# Interface substitutions in a nanobody designed against a Roseobacteraceae histidine kinase

## The starting design

The starting design was a 118-residue nanobody (VHH) modelled against a largely helical surface of a Roseobacteraceae histidine kinase.

Target sequence, possibly a single domain: MTISESPSSVGSKMIDWAYVNGLRAGIGQDSFNEIVQVFFDETEDTLKRLEDAHRPIDITEELHFLQGSALNMGFVGFSAECRKSHDMSTDNADDMRHTAGLLATYAKSKTLFLSALSETGLR

Starting binder sequence: EVQLQASGGGLVQPGGSLRLSCAASGITVSDNVMSWYRQAPGKQREVVATIITSRSTSYQDSVEGRFTISRDMAKNTVYLQMNSLKPEDTAVYFCNALRFQRPPGQYWGQGTQVTVSS

Here is the predicted structure of the unmutated complex.
Amino acid sequence: MTISESPSSVGSKMIDWAYVNGLRAGIGQDSFNEIVQVFFDETEDTLKRLEDAHRPIDITEELHFLQGSALNMGFVGFSAECRKSHDMSTDNADDMRHTAGLLATYAKSKTLFLSALSETGLR
Amino acid sequence: EVQLQASGGGLVQPGGSLRLSCAASGITVSDNVMSWYRQAPGKQREVVATIITSRSTSYQDSVEGRFTISRDMAKNTVYLQMNSLKPEDTAVYFCNALRFQRPPGQYWGQGTQVTVSS
Repeated sequence: MTISESPSSVGSKMIDWAYVNGLRAGIGQDSFNEIVQVFFDETEDTLKRLEDAHRPIDITEELHFLQGSALNMGFVGFSAECRKSHDMSTDNADDMRHTAGLLATYAKSKTLFLSALSETGLR
Repeated sequence: EVQLQASGGGLVQPGGSLRLSCAASGITVSDNVMSWYRQAPGKQREVVATIITSRSTSYQDSVEGRFTISRDMAKNTVYLQMNSLKPEDTAVYFCNALRFQRPPGQYWGQGTQVTVSS
């Protein structure tokens, strides 16, 4: 099963397809589909909390969660953005600009991920 | 601190059985994707069996019907029951935990040697 190395990925590091393909092969399609849905649900819930400027949250903990969870699903570009934002949140206070960047990177990553899976007939 | 302690390996004759145990601390086994991997000398580490949070299980084709993964929540332990062992099952076996919930992470236990030899 090989989704990685599409022609559109010149220098791109959004999704580590070698890792994703290995995970899917290792745990099986049904298990893979289940953990993908868990990943989307948890990530999107967390991003919604980061957008909610009214609600007090521990931004450092949320970014740590996003970074680790994304890495475990092979969303390496999004994980790197989460790490960058975490480093900035401990040194700078421009959280709104970093949140917008995180949302954009996640949306791009998710679209790429789902498009590749749909093209192969994988779920 | 998360620790996975794999045990239960040994020397067994072909056709024999072994039960591997992976005792976890710092995580709850039902909250993780728990897997057994194995690595034979000179080979890449490969997944053998997986049990996910919903209790669904998955097996490598070469072991399906012979191996059973299970978990005991009271002991926070995952087991691999290995029946009808063959020489090609000889490897170091590792327990793995993969978590997408809080806190996210991936953890490996130390290996336990399984040797199937007549």

Residues were numbered sequentially along each chain, not by an antibody scheme. All structures, and all judgments of whether binding rose, fell or held steady, were computed rather than measured.

On one side of the interface, the binder's framework residue Val47 rested on target Gly26, while CDR2 lay along target Ile27, Ser31 and Glu34. On the other, CDR3 set Phe100 against a mostly nonpolar target patch and Arg102 and Pro104 around target Phe65, with backbone hydrogen bonds to target Asn72. Each round compared one substitution with the working design, the best obtained up to that point.

## CDR3 around target Asn72

Round 1 introduced p.Phe100Tyr, adding a hydroxyl to a ring that contacted target Ile35, Phe39, Asn72 and Met73. The predicted effect on binding was unfavorable. The variant could not be placed reliably, but a polar group may have been costly to bury among these largely hydrophobic residues.

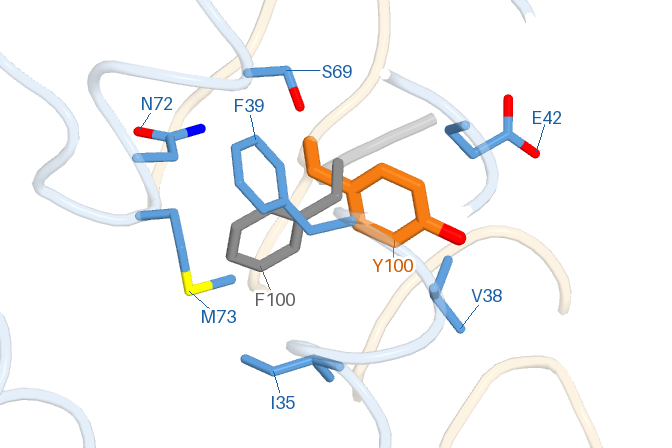
Binder p.Phe100Tyr, with the old side chain in gray, the new one in orange, and target residues including Ile35, Phe39 and Met73 in blue. Throughout, dashed lines are the polar contacts of just the one model drawn; a bond that most other predictions lack is treated as absent in the text.

Round 2 tested p.Gly105Leu, at a glycine whose backbone hydrogen-bonded to target Asn72. All told, the variant was predicted to bind more weakly. No dependable arrangement emerged; leucine possibly crowded the loop or restricted a backbone conformation available to glycine.

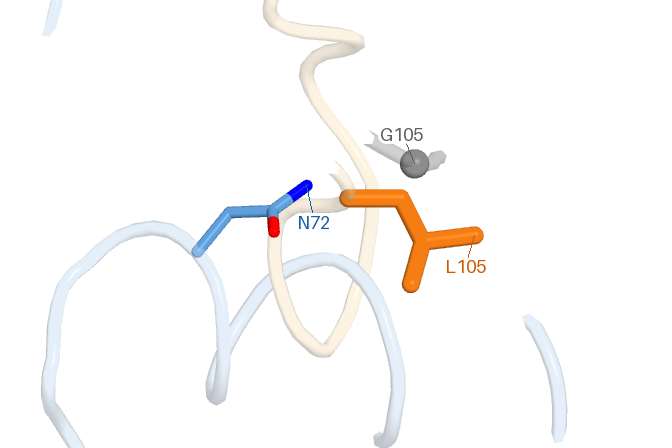
Binder p.Gly105Leu, overlaid on the earlier design's pose, with target Asn72.

## CDR2 along target Ile27 to Glu34

In round 3, p.Ser54Gly removed a side chain from a residue that hydrogen-bonded to target Glu34. Predicted recognition of the target was essentially intact. Glycine made no persistent contact, suggesting that the bond contributed little net stability, as is common where water competes. Ser54 was retained.

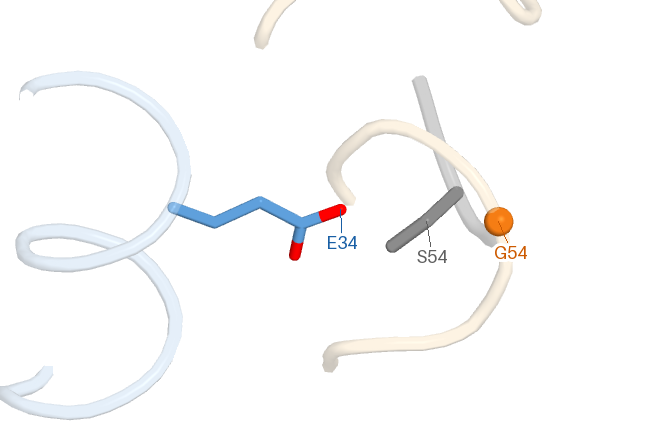
Binder p.Ser54Gly with target Glu34.

Round 4 applied p.Thr50Asn to a residue lying against target Ile27. The model indicated a strengthened interface, and the substitution entered the working design. Asn50 also lay against Ile27, so the contacts did not explain the gain.

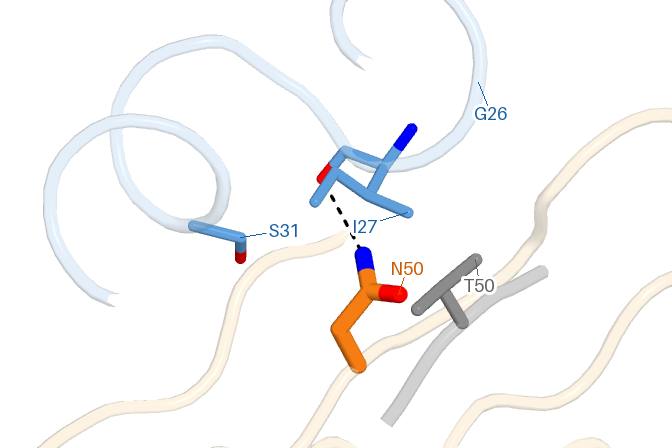
Binder p.Thr50Asn with target Gly26, Ile27 and Ser31.

## CDR3 against target Phe39, Glu62 and Phe65

Round 5 examined p.Phe100Leu. Phenylalanine contacted target Ile35, Phe39, Asn72 and Met73, and its backbone now hydrogen-bonded to target Ser69. So edited, the binder was expected to bind less strongly. Leucine kept all these interactions except that with Asn72, suggesting that a smaller aliphatic group covered the patch less completely than the flat ring.

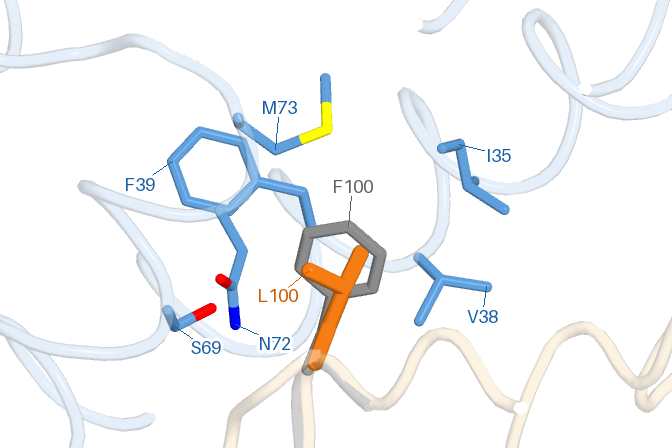
Binder p.Phe100Leu with target Ile35, Phe39, Ser69, Asn72 and Met73.

In round 6, p.Pro104Leu replaced a proline nestled against target Phe65, Gly68 and Ser69. Against the working design, it lost heavily on predicted binding. Its placement was uncertain, but leucine may have projected too far for this close approach to the helix.

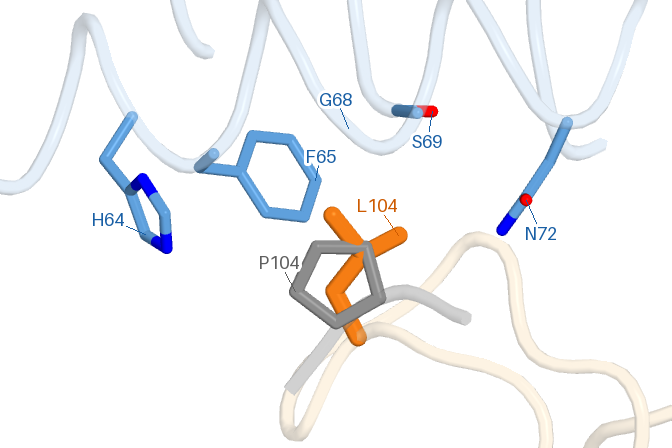
Binder p.Pro104Leu with target Phe65, Gly68 and Ser69.

Round 7 reversed a charge with p.Arg102Asp. Arginine formed a salt bridge with target Glu62 and leaned on Phe65, although it also lay near the target's like-charged Arg49. The computed effect on binding was strongly unfavorable. No reliable complex was obtained. Losing the salt bridge and bringing a negative charge toward Glu62 probably outweighed any relief of repulsion from Arg49.

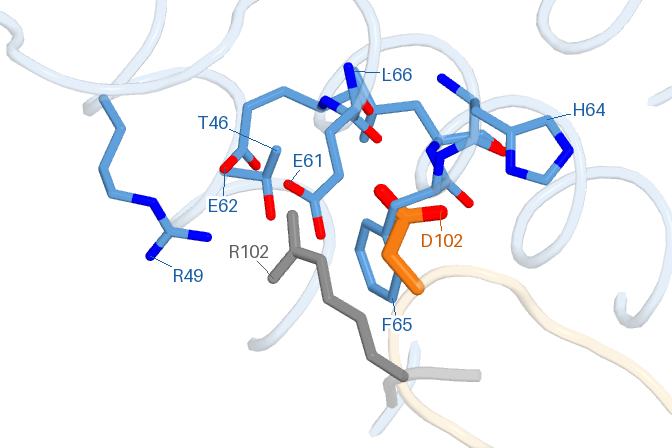
Binder p.Arg102Asp, overlaid on the earlier design's pose, with target Arg49, Glu62 and Phe65.

Round 8 tested p.Arg102Pro, again replacing the partner of target Glu62 and Phe65. Overall, this variant was predicted to bind far more weakly. Its contacts could not be assigned; proline lacks arginine's charge and reach, and may also have distorted the loop.

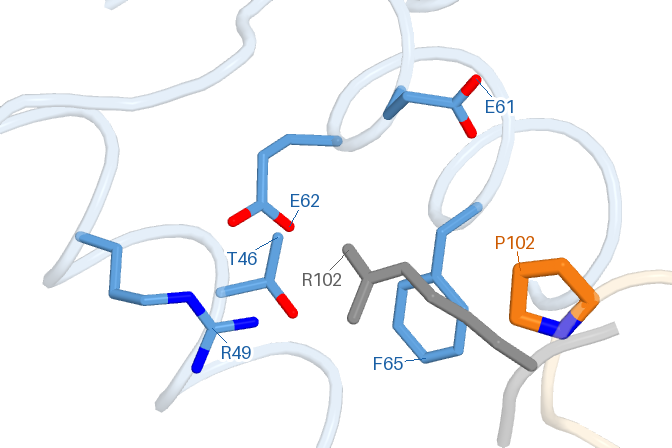
Binder p.Arg102Pro with target Thr46, Arg49, Glu62 and Phe65.

In round 9, p.Phe100His exchanged the ring touching target Ile35, Phe39, Asn72 and Met73 for an imidazole. Modelled recognition was much poorer. The variant had no well-defined position, and the result suggested that aromaticity was insufficient when the ring was smaller and polar.

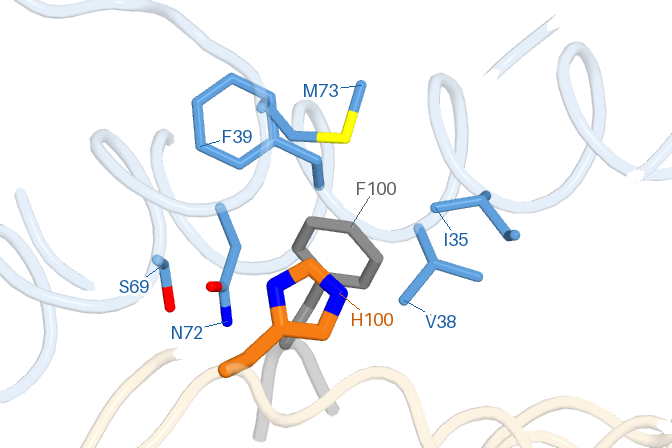
Binder p.Phe100His with target Ile35, Phe39, Asn72 and Met73.

Round 10 introduced p.Arg102Ser, placing a small neutral residue where arginine engaged target Glu62 and Phe65. The model indicated a greatly weakened interface and gave no trustworthy geometry. Because serine brought neither negative charge nor proline's rigidity, loss of arginine's own interactions was the simplest explanation for all three results here.

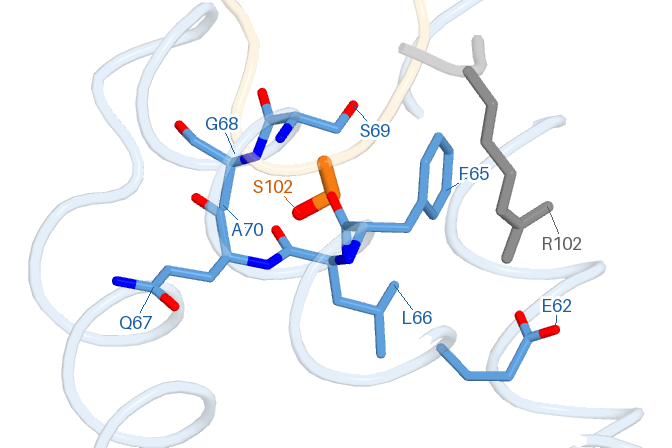
Binder p.Arg102Ser, overlaid on the earlier design's pose, with target Glu62, Phe65 and Ser69.

Round 11 applied p.Pro104Phe to the residue beside target Phe65, Gly68 and Ser69. With this substitution, the binder was expected to bind less strongly. No contacts could be established. Crowding was again plausible, although phenylalanine cost less than the smaller leucine, so size alone did not account for the results.

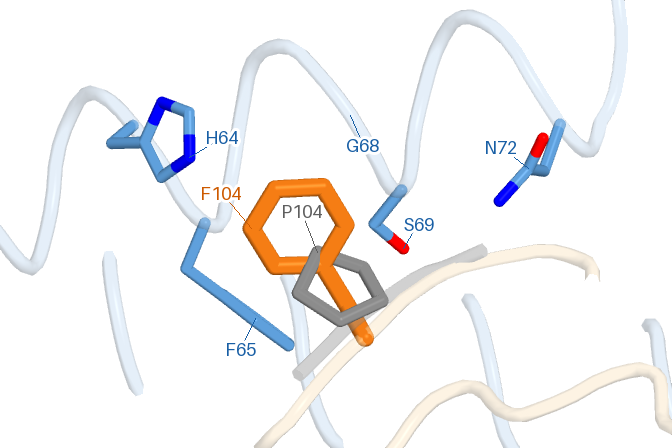
Binder p.Pro104Phe with target His64, Phe65, Gly68 and Ser69.

## Contacts with target Ile27, Glu42 and Ser69

In round 12, p.Asn50Ile altered the CDR2 residue adjoining target Ile27. Relative to the working design, it fell far behind in predicted binding. No secure placement was found. Despite its nonpolar neighbor, this position appeared to prefer a polar side chain to a hydrophobic, beta-branched one.

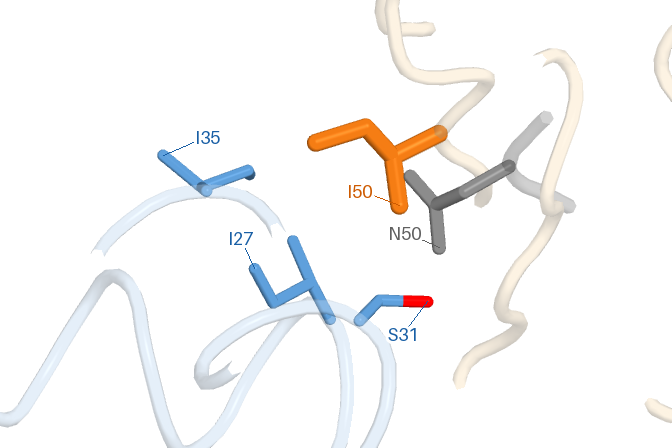
Binder p.Asn50Ile with target Ile27, Ser31 and Ile35.

Round 13 tested p.Gln101Met, at a CDR3 glutamine resting on target Glu42. The predicted effect on binding was adverse. The bound arrangement remained unresolved, but a polar amide may have suited the neighboring carboxylate better than a thioether of similar length.

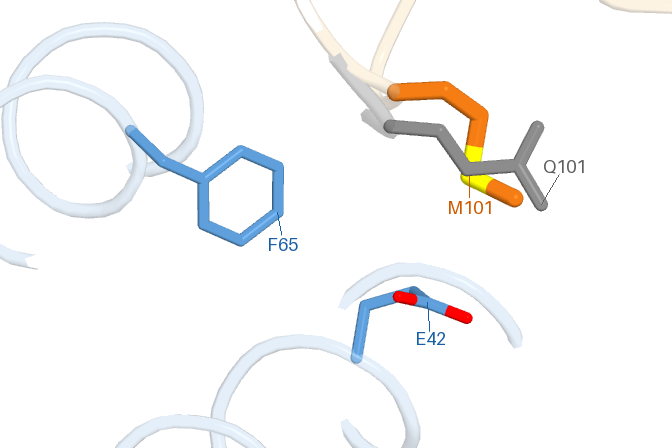
Binder p.Gln101Met with target Glu42 and Phe65.

Round 14 examined p.Pro104Thr, replacing the proline that met target Phe65, Gly68 and Ser69. On balance, the variant was predicted to bind more strongly, and Thr104 joined Asn50 in the working design. Threonine touched Phe65 and Ser69 but not Gly68, and the backbone hydrogen bonds from binder Arg99 and Gly105 to target Asn72 disappeared. These losses did not explain the gain; a compact residue without proline's ring perhaps let the loop settle more comfortably.

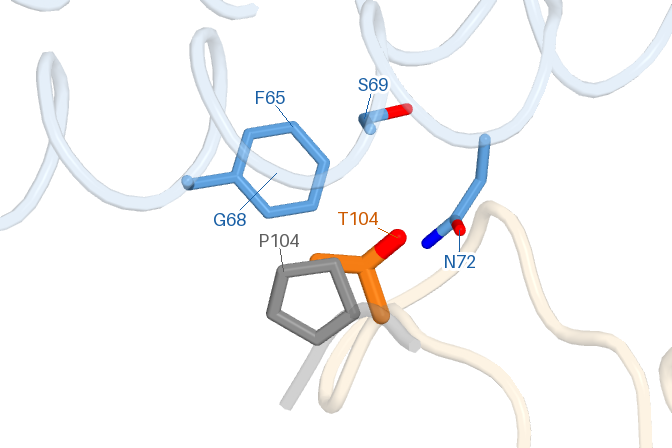
Binder p.Pro104Thr with target Phe65, Gly68, Ser69 and Asn72.

## Both loops along target Asp30 to Phe39

In round 15, p.Ser56Tyr enlarged a CDR2 residue that had no consistent target contact. Computed recognition was much poorer. The variant could not be positioned with confidence, and no lost serine contact accounted for the result. The bulky ring may have obstructed the approach of CDR2.

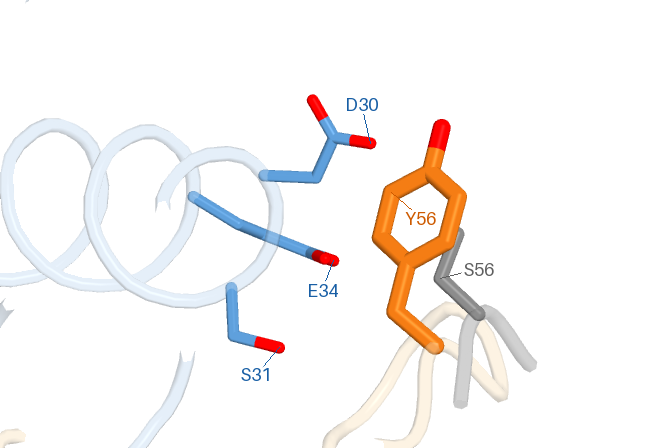
Binder p.Ser56Tyr with target Asp30, Ser31 and Glu34.

Round 16 repeated p.Phe100Tyr in the presence of Asn50 and Thr104, with phenylalanine still seated on target Ile35, Phe39, Asn72 and Met73. The model indicated a severely weakened interface. Again no reliable structure emerged, consistent with the patch disfavoring the hydroxyl in either background.

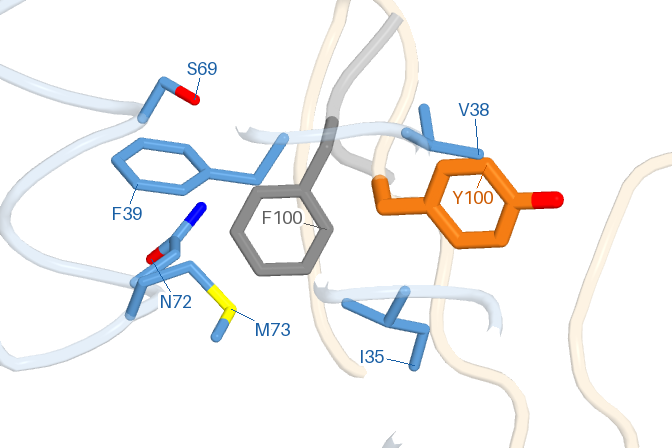
Binder p.Phe100Tyr with target Ile35, Val38, Phe39, Asn72 and Met73.

Round 17 introduced p.Ile52Ser, at a CDR2 isoleucine pressed against target Ser31 and Glu34. Thus edited, the binder was expected to bind far more strongly, and the substitution was kept. Ser52 maintained contact with Ser31 and hydrogen-bonded to Glu34. Binder Val33 gained contact with target Ser31, binder Asn50 hydrogen-bonded to the same serine, and the backbone of binder Thr53 bonded to Glu34. Binder Gln101 lost contact with target Glu42. Replacing a bulky hydrophobic group with a small hydroxyl-bearing one probably let CDR2 approach this polar surface more closely.

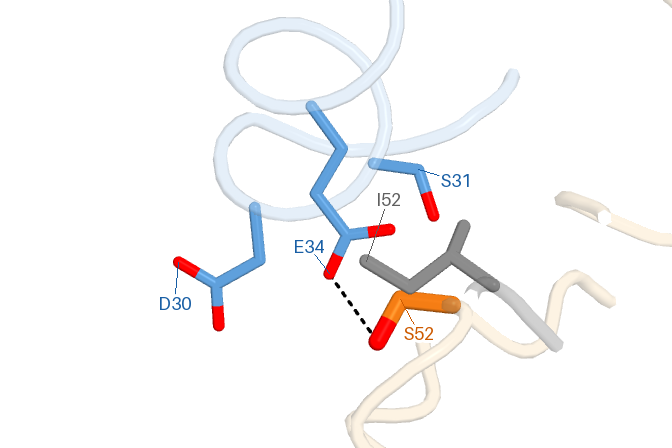
Binder p.Ile52Ser with target Asp30, Ser31 and Glu34.

## The whole interface

The best design carried p.Thr50Asn + p.Ile52Ser + p.Pro104Thr. Its predicted binding was far better than that of the starting design, and its interface was modelled with confidence.

Final binder sequence: EVQLQASGGGLVQPGGSLRLSCAASGITVSDNVMSWYRQAPGKQREVVANISTSRSTSYQDSVEGRFTISRDMAKNTVYLQMNSLKPEDTAVYFCNALRFQRPTGQYWGQGTQVTVSS

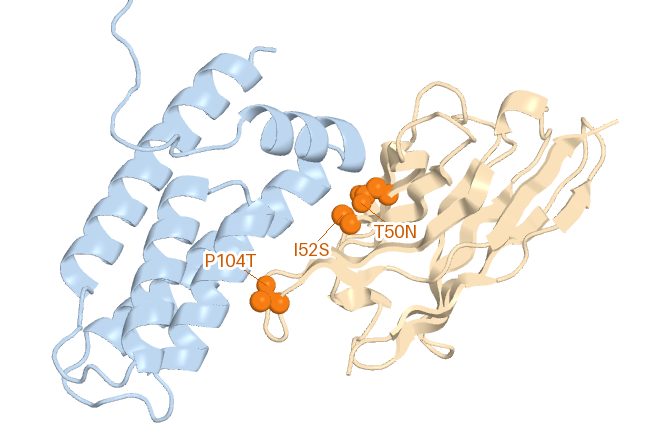
The final complex, with the target in pale blue, the binder in pale orange, and side chains differing from the start as orange spheres.

In CDR3, the predictions favored two anchors: the nonpolar ring of Phe100 against target Ile35, Val38, Phe39, Asn72 and Met73, and the long, cationic Arg102 reaching target Thr46, Glu62 and Phe65. Every replacement tested at either position lowered predicted binding. Around them, the preferred binder residues were polar glutamine at 101, compact threonine at 104 and glycine at 105.

In CDR2, the predictions favored small polar side chains able to hydrogen-bond along the target helix, notably Asn50 with target Ser31 and Ser52 with target Glu34. Binder Ser56 also bonded to target Asp30 in the final model, whereas the Ser54 side chain had appeared dispensable when tested. The predictions argued against hydrophobic residues at binder positions 50, 52 and 101, bulky ones at 56, 104 and 105, a smaller or more polar residue at 100, and loss of the arginine at 102.